# Mutating an antibody Fv against a Zobellia DUF7079 protein

The target was a DUF7079 domain-containing protein from Zobellia.

Target sequence: MKADKKKPKASLGKLPDGSWAGDKSQNVVLEQRLPIWQSISELYLDTELQPHDYHSITRTFLDSGLSLNELKAIDRYEVFPVLKANLINTLGEWRGFDETWLNEECTKHYLKRNKRWFRWKIRFYDYFLFSMRKDHWIEIENRMKDASN

Starting Fv, with heavy (H:) and light (L:) chains each numbered sequentially: VH: EVQLQESGPSLVKPSQTLSLTCSVTGDSVTSKSWSWIRKFPGNKLEYMGYILKSGSTYYHPSLKSRISITRDTSKNQHYLQLSSVTTEDTATYYCANYTLYYWGEGTLVTVSA VL: DIVLTQSPATLSVTPGDSVSLSCRASQSVSFHLHWYQQKSHESPRLLIKYASLLLSGIPSRFSGSGSGTDFTLSINSVETEDFGMYFCQQDYTENTTFGGGTKLEIK

This is the structural model for those sequences.
Amino acid sequence: MKADKKKPKASLGKLPDGSWAGDKSQNVVLEQRLPIWQSISELYLDTELQPHDYHSITRTFLDSGLSLNELKAIDRYEVFPVLKANLINTLGEWRGFDETWLNEECTKHYLKRNKRWFRWKIRFYDYFLFSMRKDHWIEIENRMKDASN
Amino acid sequence: EVQLQESGPSLVKPSQTLSLTCSVTGDSVTSKSWSWIRKFPGNKLEYMGYILKSGSTYYHPSLKSRISITRDTSKNQHYLQLSSVTTEDTATYYCANYTLYYWGEGTLVTVSA
Amino acid sequence: DIVLTQSPATLSVTPGDSVSLSCRASQSVSFHLHWYQQKSHESPRLLIKYASLLLSGIPSRFSGSGSGTDFTLSINSVETEDFGMYFCQQDYTENTTFGGGTKLEIK
Repeated sequence: MKADKKKPKASLGKLPDGSWAGDKSQNVVLEQRLPIWQSISELYLDTELQPHDYHSITRTFLDSGLSLNELKAIDRYEVFPVLKANLINTLGEWRGFDETWLNEECTKHYLKRNKRWFRWKIRFYDYFLFSMRKDHWIEIENRMKDASN
Repeated sequence: EVQLQESGPSLVKPSQTLSLTCSVTGDSVTSKSWSWIRKFPGNKLEYMGYILKSGSTYYHPSLKSRISITRDTSKNQHYLQLSSVTTEDTATYYCANYTLYYWGEGTLVTVSA
Repeated sequence: DIVLTQSPATLSVTPGDSVSLSCRASQSVSFHLHWYQQKSHESPRLLIKYASLLLSGIPSRFSGSGSGTDFTLSINSVETEDFGMYFCQQDYTENTTFGGGTKLEIK
């Protein structure tokens, strides 16, 4: 029975047979994470984001149905561990991160995101580095508040 | 479950204002953001604009001098007004939510003398 | 405006065939490309968001791929209820645009 349904991706409702998509399994959550990870990764690029970049990131976040606090937690525990080196390198990536690589690395951190030693370590590093993307988050927060709560 | 239904005249004369209503059930009109889209003869879809939860609006540049999107919380409806119509505005008009996941049934509006 | 060019304009197949529909953007839309189905006298129905994420309730025979400028919607083993129009749509910018559509019809 599980078969499959070719990795249903939505967390938004029931399948035609009356069951919930993915039964809230990790696979369903991971598929929903992909556009979120890609959008968050733009906050780590060594280039100035334009209004259309903030627009597309904001629409992705609104479409996810996740709260701002949940989105910031995904940033801190799933994306930041992968990309924090790009915040401090003088030759950081400015054109975009490889999608397959990013998804694989963020998946690894997603799987350990609730381990206490990991969370404490990541909060320590992010305490010193969050300021490098703080202004991006302020802009996104303002746009999300304007569009939907 | 959100449901959307367009209503309004099916025939409008050139130079008049086209007024359409979208009735929302299953959610509050002020808790979400809403879009209007139209489909021309020949299957060309055009995004017309949106109204955000905050009340702020965006209009397609080609329409911004003629278009208005508003809402009425007491009736749980939002509205499209398009002024100074021509026969080129003949289309099926759809209301939808902001991210275009939920669509109304659409209403055909013909502009002719 | 970002122009989305869909090909072919019409695709005639018999039930059971597998098909691919193309959408090409005039400039990169990253992964912000979505697919809709519209049958006669119905409103558009969202099938796939973000190039590849199949919505709940959509049959698993549908799948999507691509990023940047080149995107594909695939239907494995077309069924009779699949005939109709298919549109791609980008919302990378505030000026959302749609492709011209591909008509999937019975041969």

All structures and changes in binding were computed, and none was measured.

## CDR-L3 and the second CDRs

Mutant 1. When L:Glu94Pro was modeled, the complex with the target was stabilized. In CDR-L3, proline rested against target His55 just as glutamate had. Elsewhere, hydrogen bonds from H:Ser33 to the target Ala147 backbone and from H:Ser54 to target Asp146 were lost. The contacts did not explain the gain, though proline may have usefully stiffened the loop. This mutant became the running best.

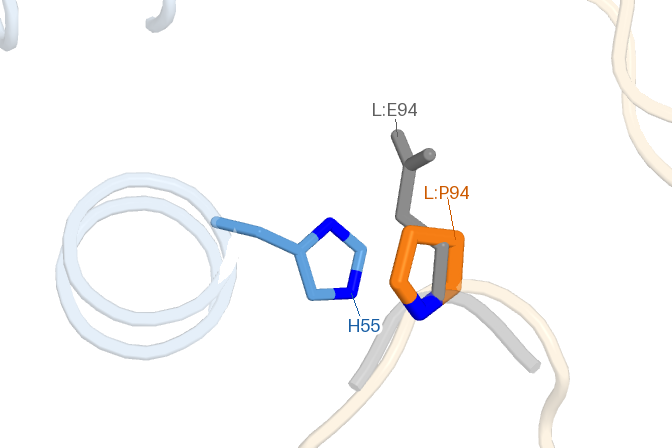
L:Glu94Pro beside target His55, with the old side chain in gray, the new one in orange and the target residue in blue. In every panel, a dashed line is a polar contact in that particular model; a bond that most other predictions lack is treated as absent in the text.

Mutant 2. After H:Leu52Ala + H:Ser54Gly + L:Leu54Ile, the predicted affinity was far lower. In the running best, H:Leu52 lay against target Asp146 and Ala147, H:Ser54 shared a backbone hydrogen bond with Asp146, and the L:Leu54 backbone bonded to target Glu31. The mutant could not be placed reliably. A smaller side chain and a flexible glycine may have loosened CDR-H2, but no mutation was isolated.

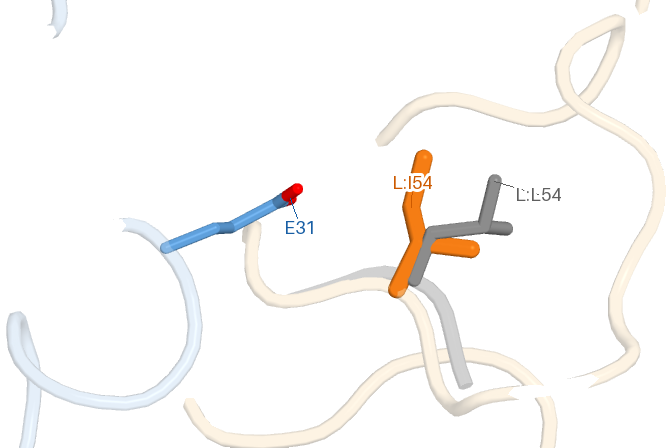
L:Leu54Ile near target Glu31, with the mutant laid onto the earlier design's pose.

Mutant 3. A quick computational pass on L:Tyr92Leu suggested that it helped binding. The CDR-L3 tyrosine had leaned on target His52 and Ser56, whereas leucine only grazed those residues and His55, and the pose shifted. Shedding the bulky ring may have let the Fv settle better against this helical surface. The mutation joined L:Glu94Pro in the running best.

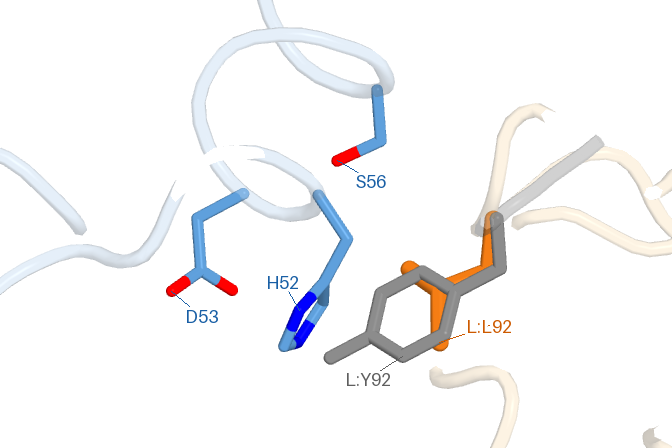
L:Tyr92Leu with target His52, Asp53 and Ser56.

## CDR-L1 and the target's helices

Mutant 4. Introduced into this binder, L:His32Arg was a large setback for predicted binding. Histidine had touched target Ser56. Arginine kept that contact, hydrogen-bonded to target Ser39 and Thr60, and formed a salt bridge with Glu42. Meanwhile, H:Thr99 lost its hydrogen bond to target Asp63. The added contacts did not account for the drop, and the mutant was set aside.

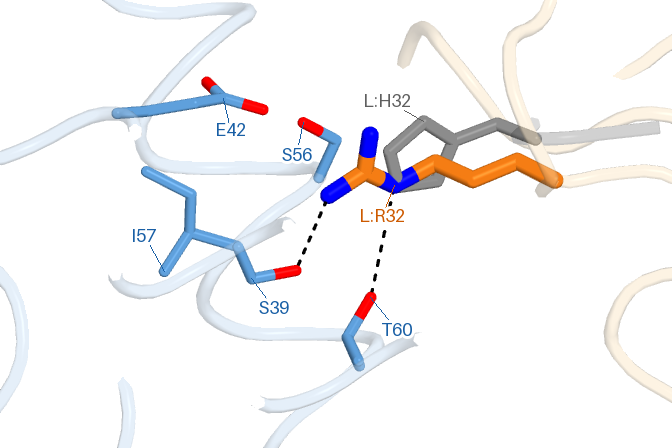
L:His32Arg among target Ser39, Glu42, Ser56, Ile57 and Thr60.

## The heavy-chain loops and CDR-L3

Mutant 5. Against the target, H:Lys53Gln made for a worse predicted binder. Both CDR-H2 residues formed a backbone hydrogen bond with target Asp146 and lay against Ala147 and Ser148, so the contacts offered no explanation. Lysine's positive charge may have suited the acidic Asp146 even without a salt bridge.

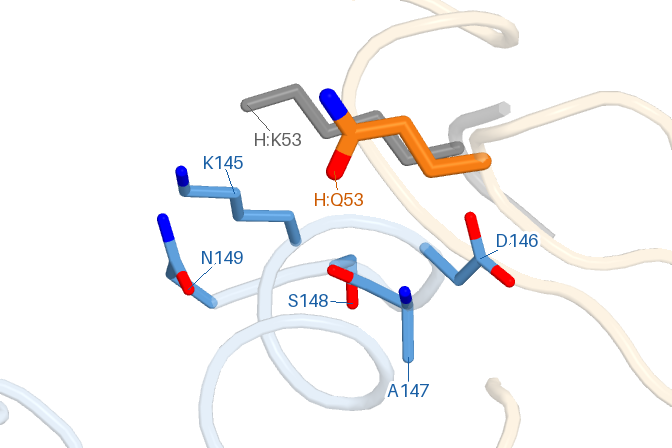
H:Lys53Gln alongside target Lys145 through Asn149.

Mutant 6. H:Ser33Pro + H:Tyr101Phe + L:Pro94Leu appeared detrimental to modeled binding. H:Pro33, which has no backbone NH to donate, touched target Ala147 but lost serine's backbone bond with Ser148. H:Phe101 met target Asp17 and Gly18 in place of Leu15 and Asp63, and L:Leu94 reached target His52 as well as His55. The CDR-H2 bonds around target Asp146 also rearranged. Disturbed backbone pairing with the target's C-terminal tail was one plausible cause.

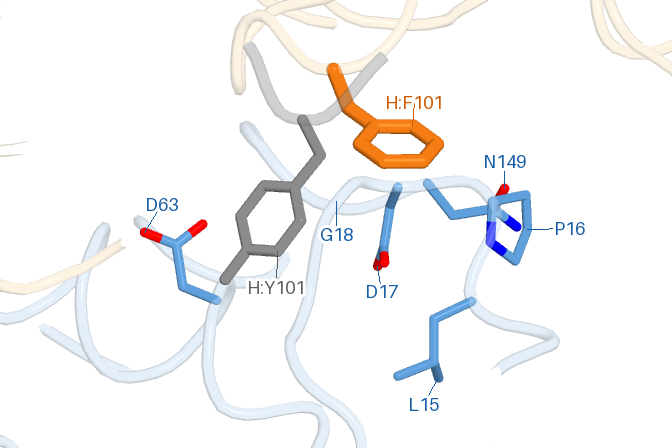
H:Tyr101Phe with target Leu15 through Gly18, Asp63 and Asn149.

Mutant 7. When H:Tyr101Phe + L:Leu54Gly + L:Asp91Glu was modeled, the complex was strongly destabilized. L:Asp91 had formed a salt bridge with target Arg59, which glutamate only brushed in the shifted pose. H:Phe101 lost tyrosine's contacts, L:Gly54 skimmed target Glu31 where leucine had made no lasting contact, and H:Thr99 lost its bond to target Asp63. The salt bridge may have needed aspartate's shorter reach, although the other mutations could also have contributed.

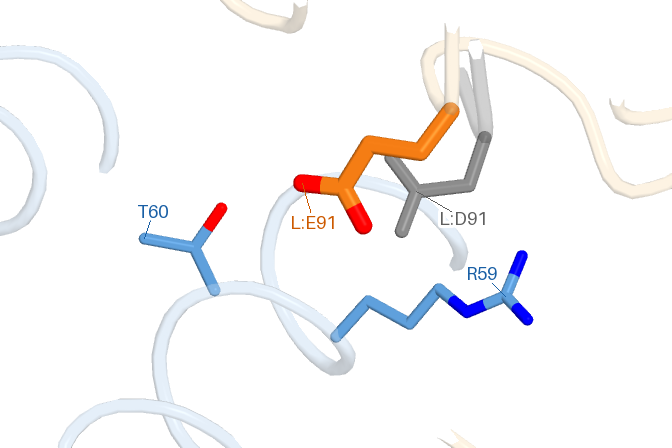
L:Asp91Glu beside target Arg59 and Thr60.

Mutant 8. After H:Ser33Leu + H:Leu52Asn + L:Pro94Leu, the computed affinity was much lower. No dependable pose emerged. Previously, H:Ser33 had paired with the target Ser148 backbone, H:Leu52 had covered target Asp146 and Ala147, and L:Pro94 had touched target His55. Extra bulk in CDR-H1 and a polar amide in CDR-H2 may have spoiled the seat for the tail.

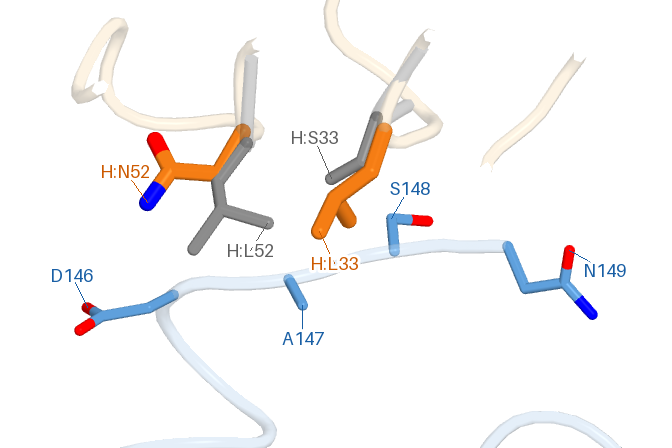
H:Ser33Leu + H:Leu52Asn near target Asp146 through Asn149, with the mutant laid onto the earlier design's pose.

## CDR-L2 and the loops around the target's tail

Mutant 9. A quick modeling pass on L:Tyr50Asn suggested that it hurt binding badly. The CDR-L2 tyrosine had spread across target Pro35, Thr60 and Asp63 and hydrogen-bonded to Asp63. With asparagine, the placement of the Fv was uncertain. An amide can form hydrogen bonds, but this one probably lacked the ring's reach and surface.

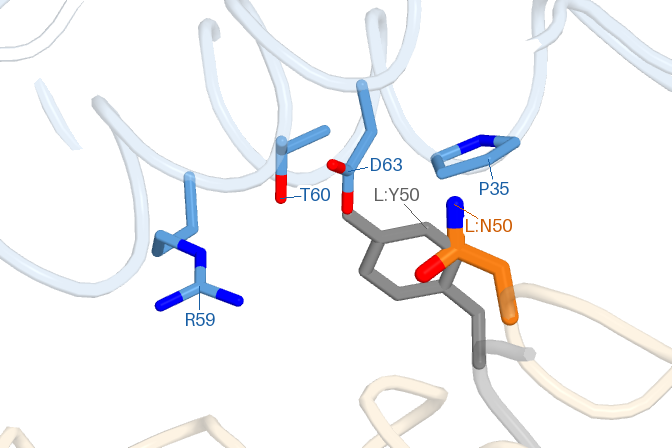
L:Tyr50Asn with target Pro35, Arg59, Thr60 and Asp63.

Mutant 10. Introduced into the running best, L:Tyr50Arg was a major setback for predicted binding. Arginine could in principle have paired with target Asp63, yet no trustworthy pose was found. A flexible, charged chain apparently could not replace the flat ring against target Pro35 and Thr60.

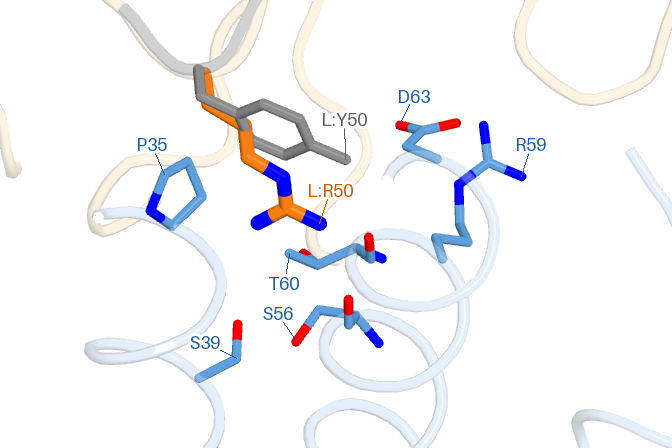
L:Tyr50Arg laid onto the earlier design's pose, near target Pro35, Arg59, Thr60 and Asp63.

Mutant 11. Against the target, H:Leu52Tyr made for a far worse binder in the prediction. Leucine had fitted against target Asp146 and Ala147, where a helix gave way to the tail. The mutant had no well-defined binding mode, perhaps because the ring was too large for that spot.

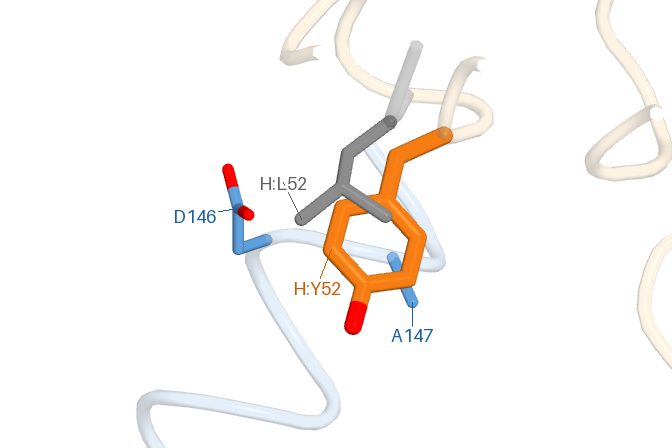
H:Leu52Tyr beside target Asp146 and Ala147.

Mutant 12. H:Lys32Leu + H:Ser33Gln + L:Pro94Tyr appeared highly detrimental to computed binding. H:Leu32 lost lysine's contact with target Asn149. H:Gln33 traded serine's backbone pairing for side-chain bonds to the backbone of target Ala147 and Ser148. L:Tyr94 kept target His55, reached Pro51 and His52, and hydrogen-bonded to Arg143 and the Pro51 backbone. The pose shifted, and H:Ser54 lost its backbone pairing with target Asp146. The new bonds may not have repaid the altered hold on the tail.

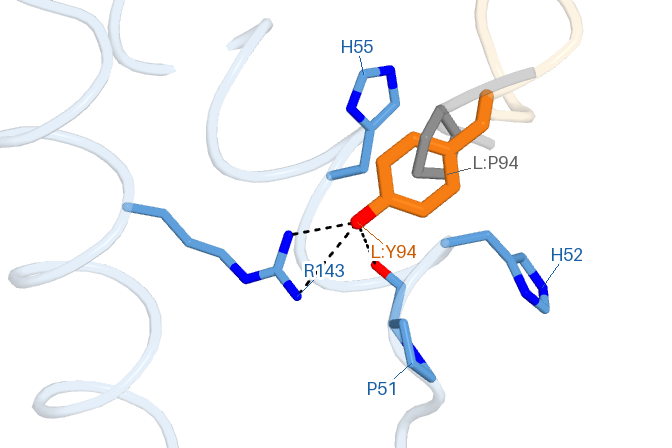
L:Pro94Tyr with target Pro51, His52, His55 and Arg143.

Mutant 13. When L:Tyr50Ser was modeled, the complex was severely destabilized. Serine kept a hydroxyl, but the Fv could not be positioned with any certainty. The side chain was probably too short to reach target Asp63 or to cover Pro35 and Thr60 as tyrosine had.

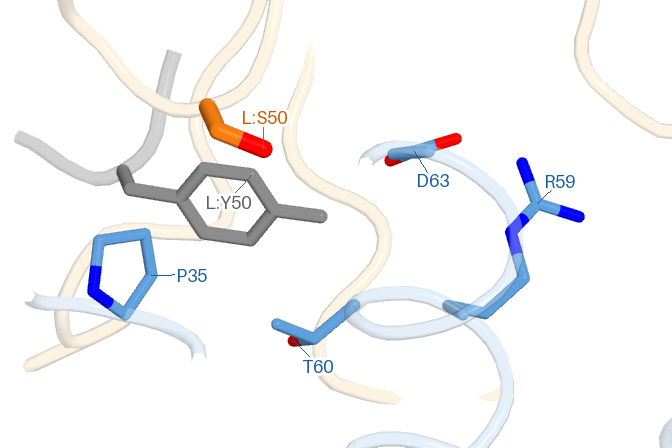
L:Tyr50Ser with target Pro35, Arg59, Thr60 and Asp63.

## The first CDRs and their neighbors

Mutant 14. After H:Leu100Ile + L:His32Arg + L:Leu53Ile, the predicted affinity was higher. L:Arg32 again engaged target Ser39, Glu42, Ser56 and Thr60, and now also bonded to the Ser56 backbone. L:Ile53 sat against target Glu31 and Pro35, whereas leucine had met Gln32. Neither H:Leu100 nor H:Ile100 touched the target consistently.

The pose shifted, bringing H:Tyr50 against target His55. H:Thr99 left target Asp63 and bonded through its backbone to Asn149, while L:Asp91 lost its packing against target Arg59 but kept the salt bridge. Since arginine alone had fared badly in mutant 4, one or both isoleucines probably allowed a pose that accommodated it. All three mutations entered the running best.

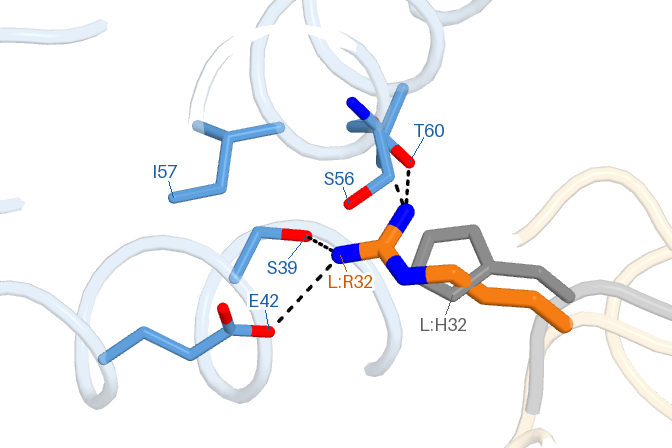
L:His32Arg in mutant 14, with target Ser39, Glu42, Ser56, Ile57 and Thr60.

Mutant 15. A quick computational pass on H:Ser33Ala + H:Leu52Val + L:Arg32Lys suggested that it hurt binding greatly. L:Lys32 bonded to target Ser56 and Thr60 but missed Ser39 and Glu42, plausibly because an amine cannot span as widely as a guanidinium group. H:Ala33 touched target Ala147 but lost the bonds to Ser148, and H:Val52 reached only target Asp146. The backbone pairing of H:Ser54 with Asp146 and the H:Thr99 backbone bond to target Asn149 also went, though CDR-H2 gained other bonds. No single mutation could be blamed.

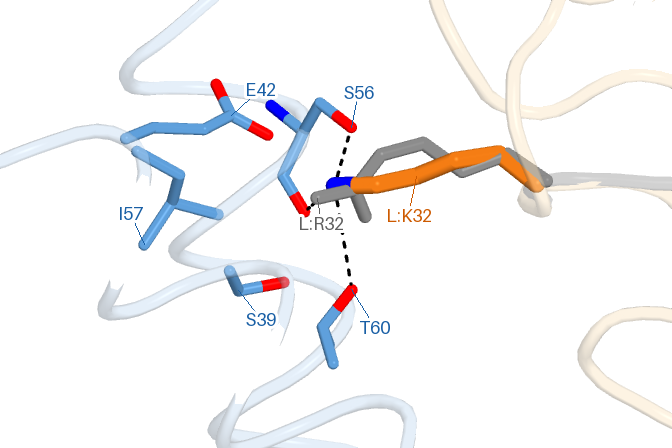
L:Arg32Lys among target Ser39, Glu42, Ser56, Ile57 and Thr60.

Mutant 16. Introduced into this binder, H:Thr30Ser was a roughly neutral change for predicted binding. Neither residue at this CDR-H1 position made lasting contact with the target, which probably explained why losing a methyl group mattered little. The mutation was not kept.

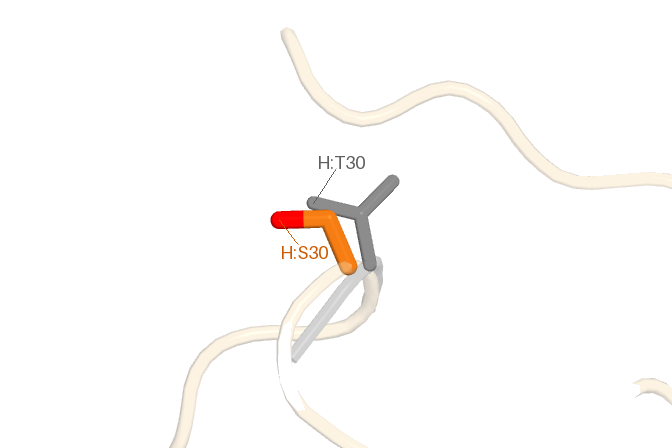
H:Thr30Ser, with no target residue close enough to be drawn.

## The whole interface

The overall best was mutant 14, carrying H:Leu100Ile + L:His32Arg + L:Leu53Ile + L:Tyr92Leu + L:Glu94Pro. It was predicted to bind far better than the starting Fv, and its interface was modeled with confidence.

Final sequence: VH: EVQLQESGPSLVKPSQTLSLTCSVTGDSVTSKSWSWIRKFPGNKLEYMGYILKSGSTYYHPSLKSRISITRDTSKNQHYLQLSSVTTEDTATYYCANYTIYYWGEGTLVTVSA VL: DIVLTQSPATLSVTPGDSVSLSCRASQSVSFRLHWYQQKSHESPRLLIKYASILLSGIPSRFSGSGSGTDFTLSINSVETEDFGMYFCQQDLTPNTTFGGGTKLEIK

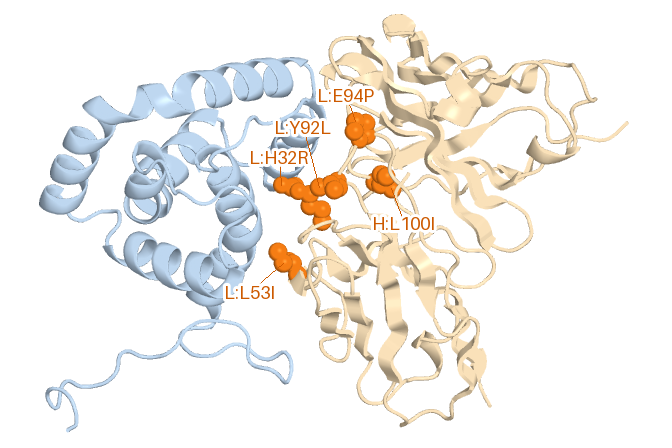
The final complex, with the target in pale blue, the binder in pale orange and side chains that differ from the start as orange spheres.

On the target's helices, the predictions favored L:Tyr50, with its ring over target Pro35 and Thr60 and a hydrogen bond to Asp63. Around it, the best design kept salt bridges from L:Lys49 to target Asp63 and from L:Asp91 to target Arg59, along with aromatic contacts from L:Phe31 and H:Tyr98. Of these four, only L:Asp91 was ever varied. CDR-L3 did better with nonpolar L:Leu92 and L:Pro94. L:Arg32 linked target Ser39, Glu42 and Thr60, but was favored only alongside L:Ile53 and H:Ile100.

At the target's tail, the predictions favored backbone pairing through small H:Ser33 and H:Ser54, a medium-sized aliphatic side chain at H:Leu52 and a positive one at H:Lys53. They disfavored small polar or positively charged replacements for L:Tyr50, tyrosine in place of H:Leu52 and glutamine in place of H:Lys53. Combinations that altered H:Ser33, H:Ser54 or L:Asp91 also fared poorly, as did mutants that added contacts while disturbing backbone pairing with the tail.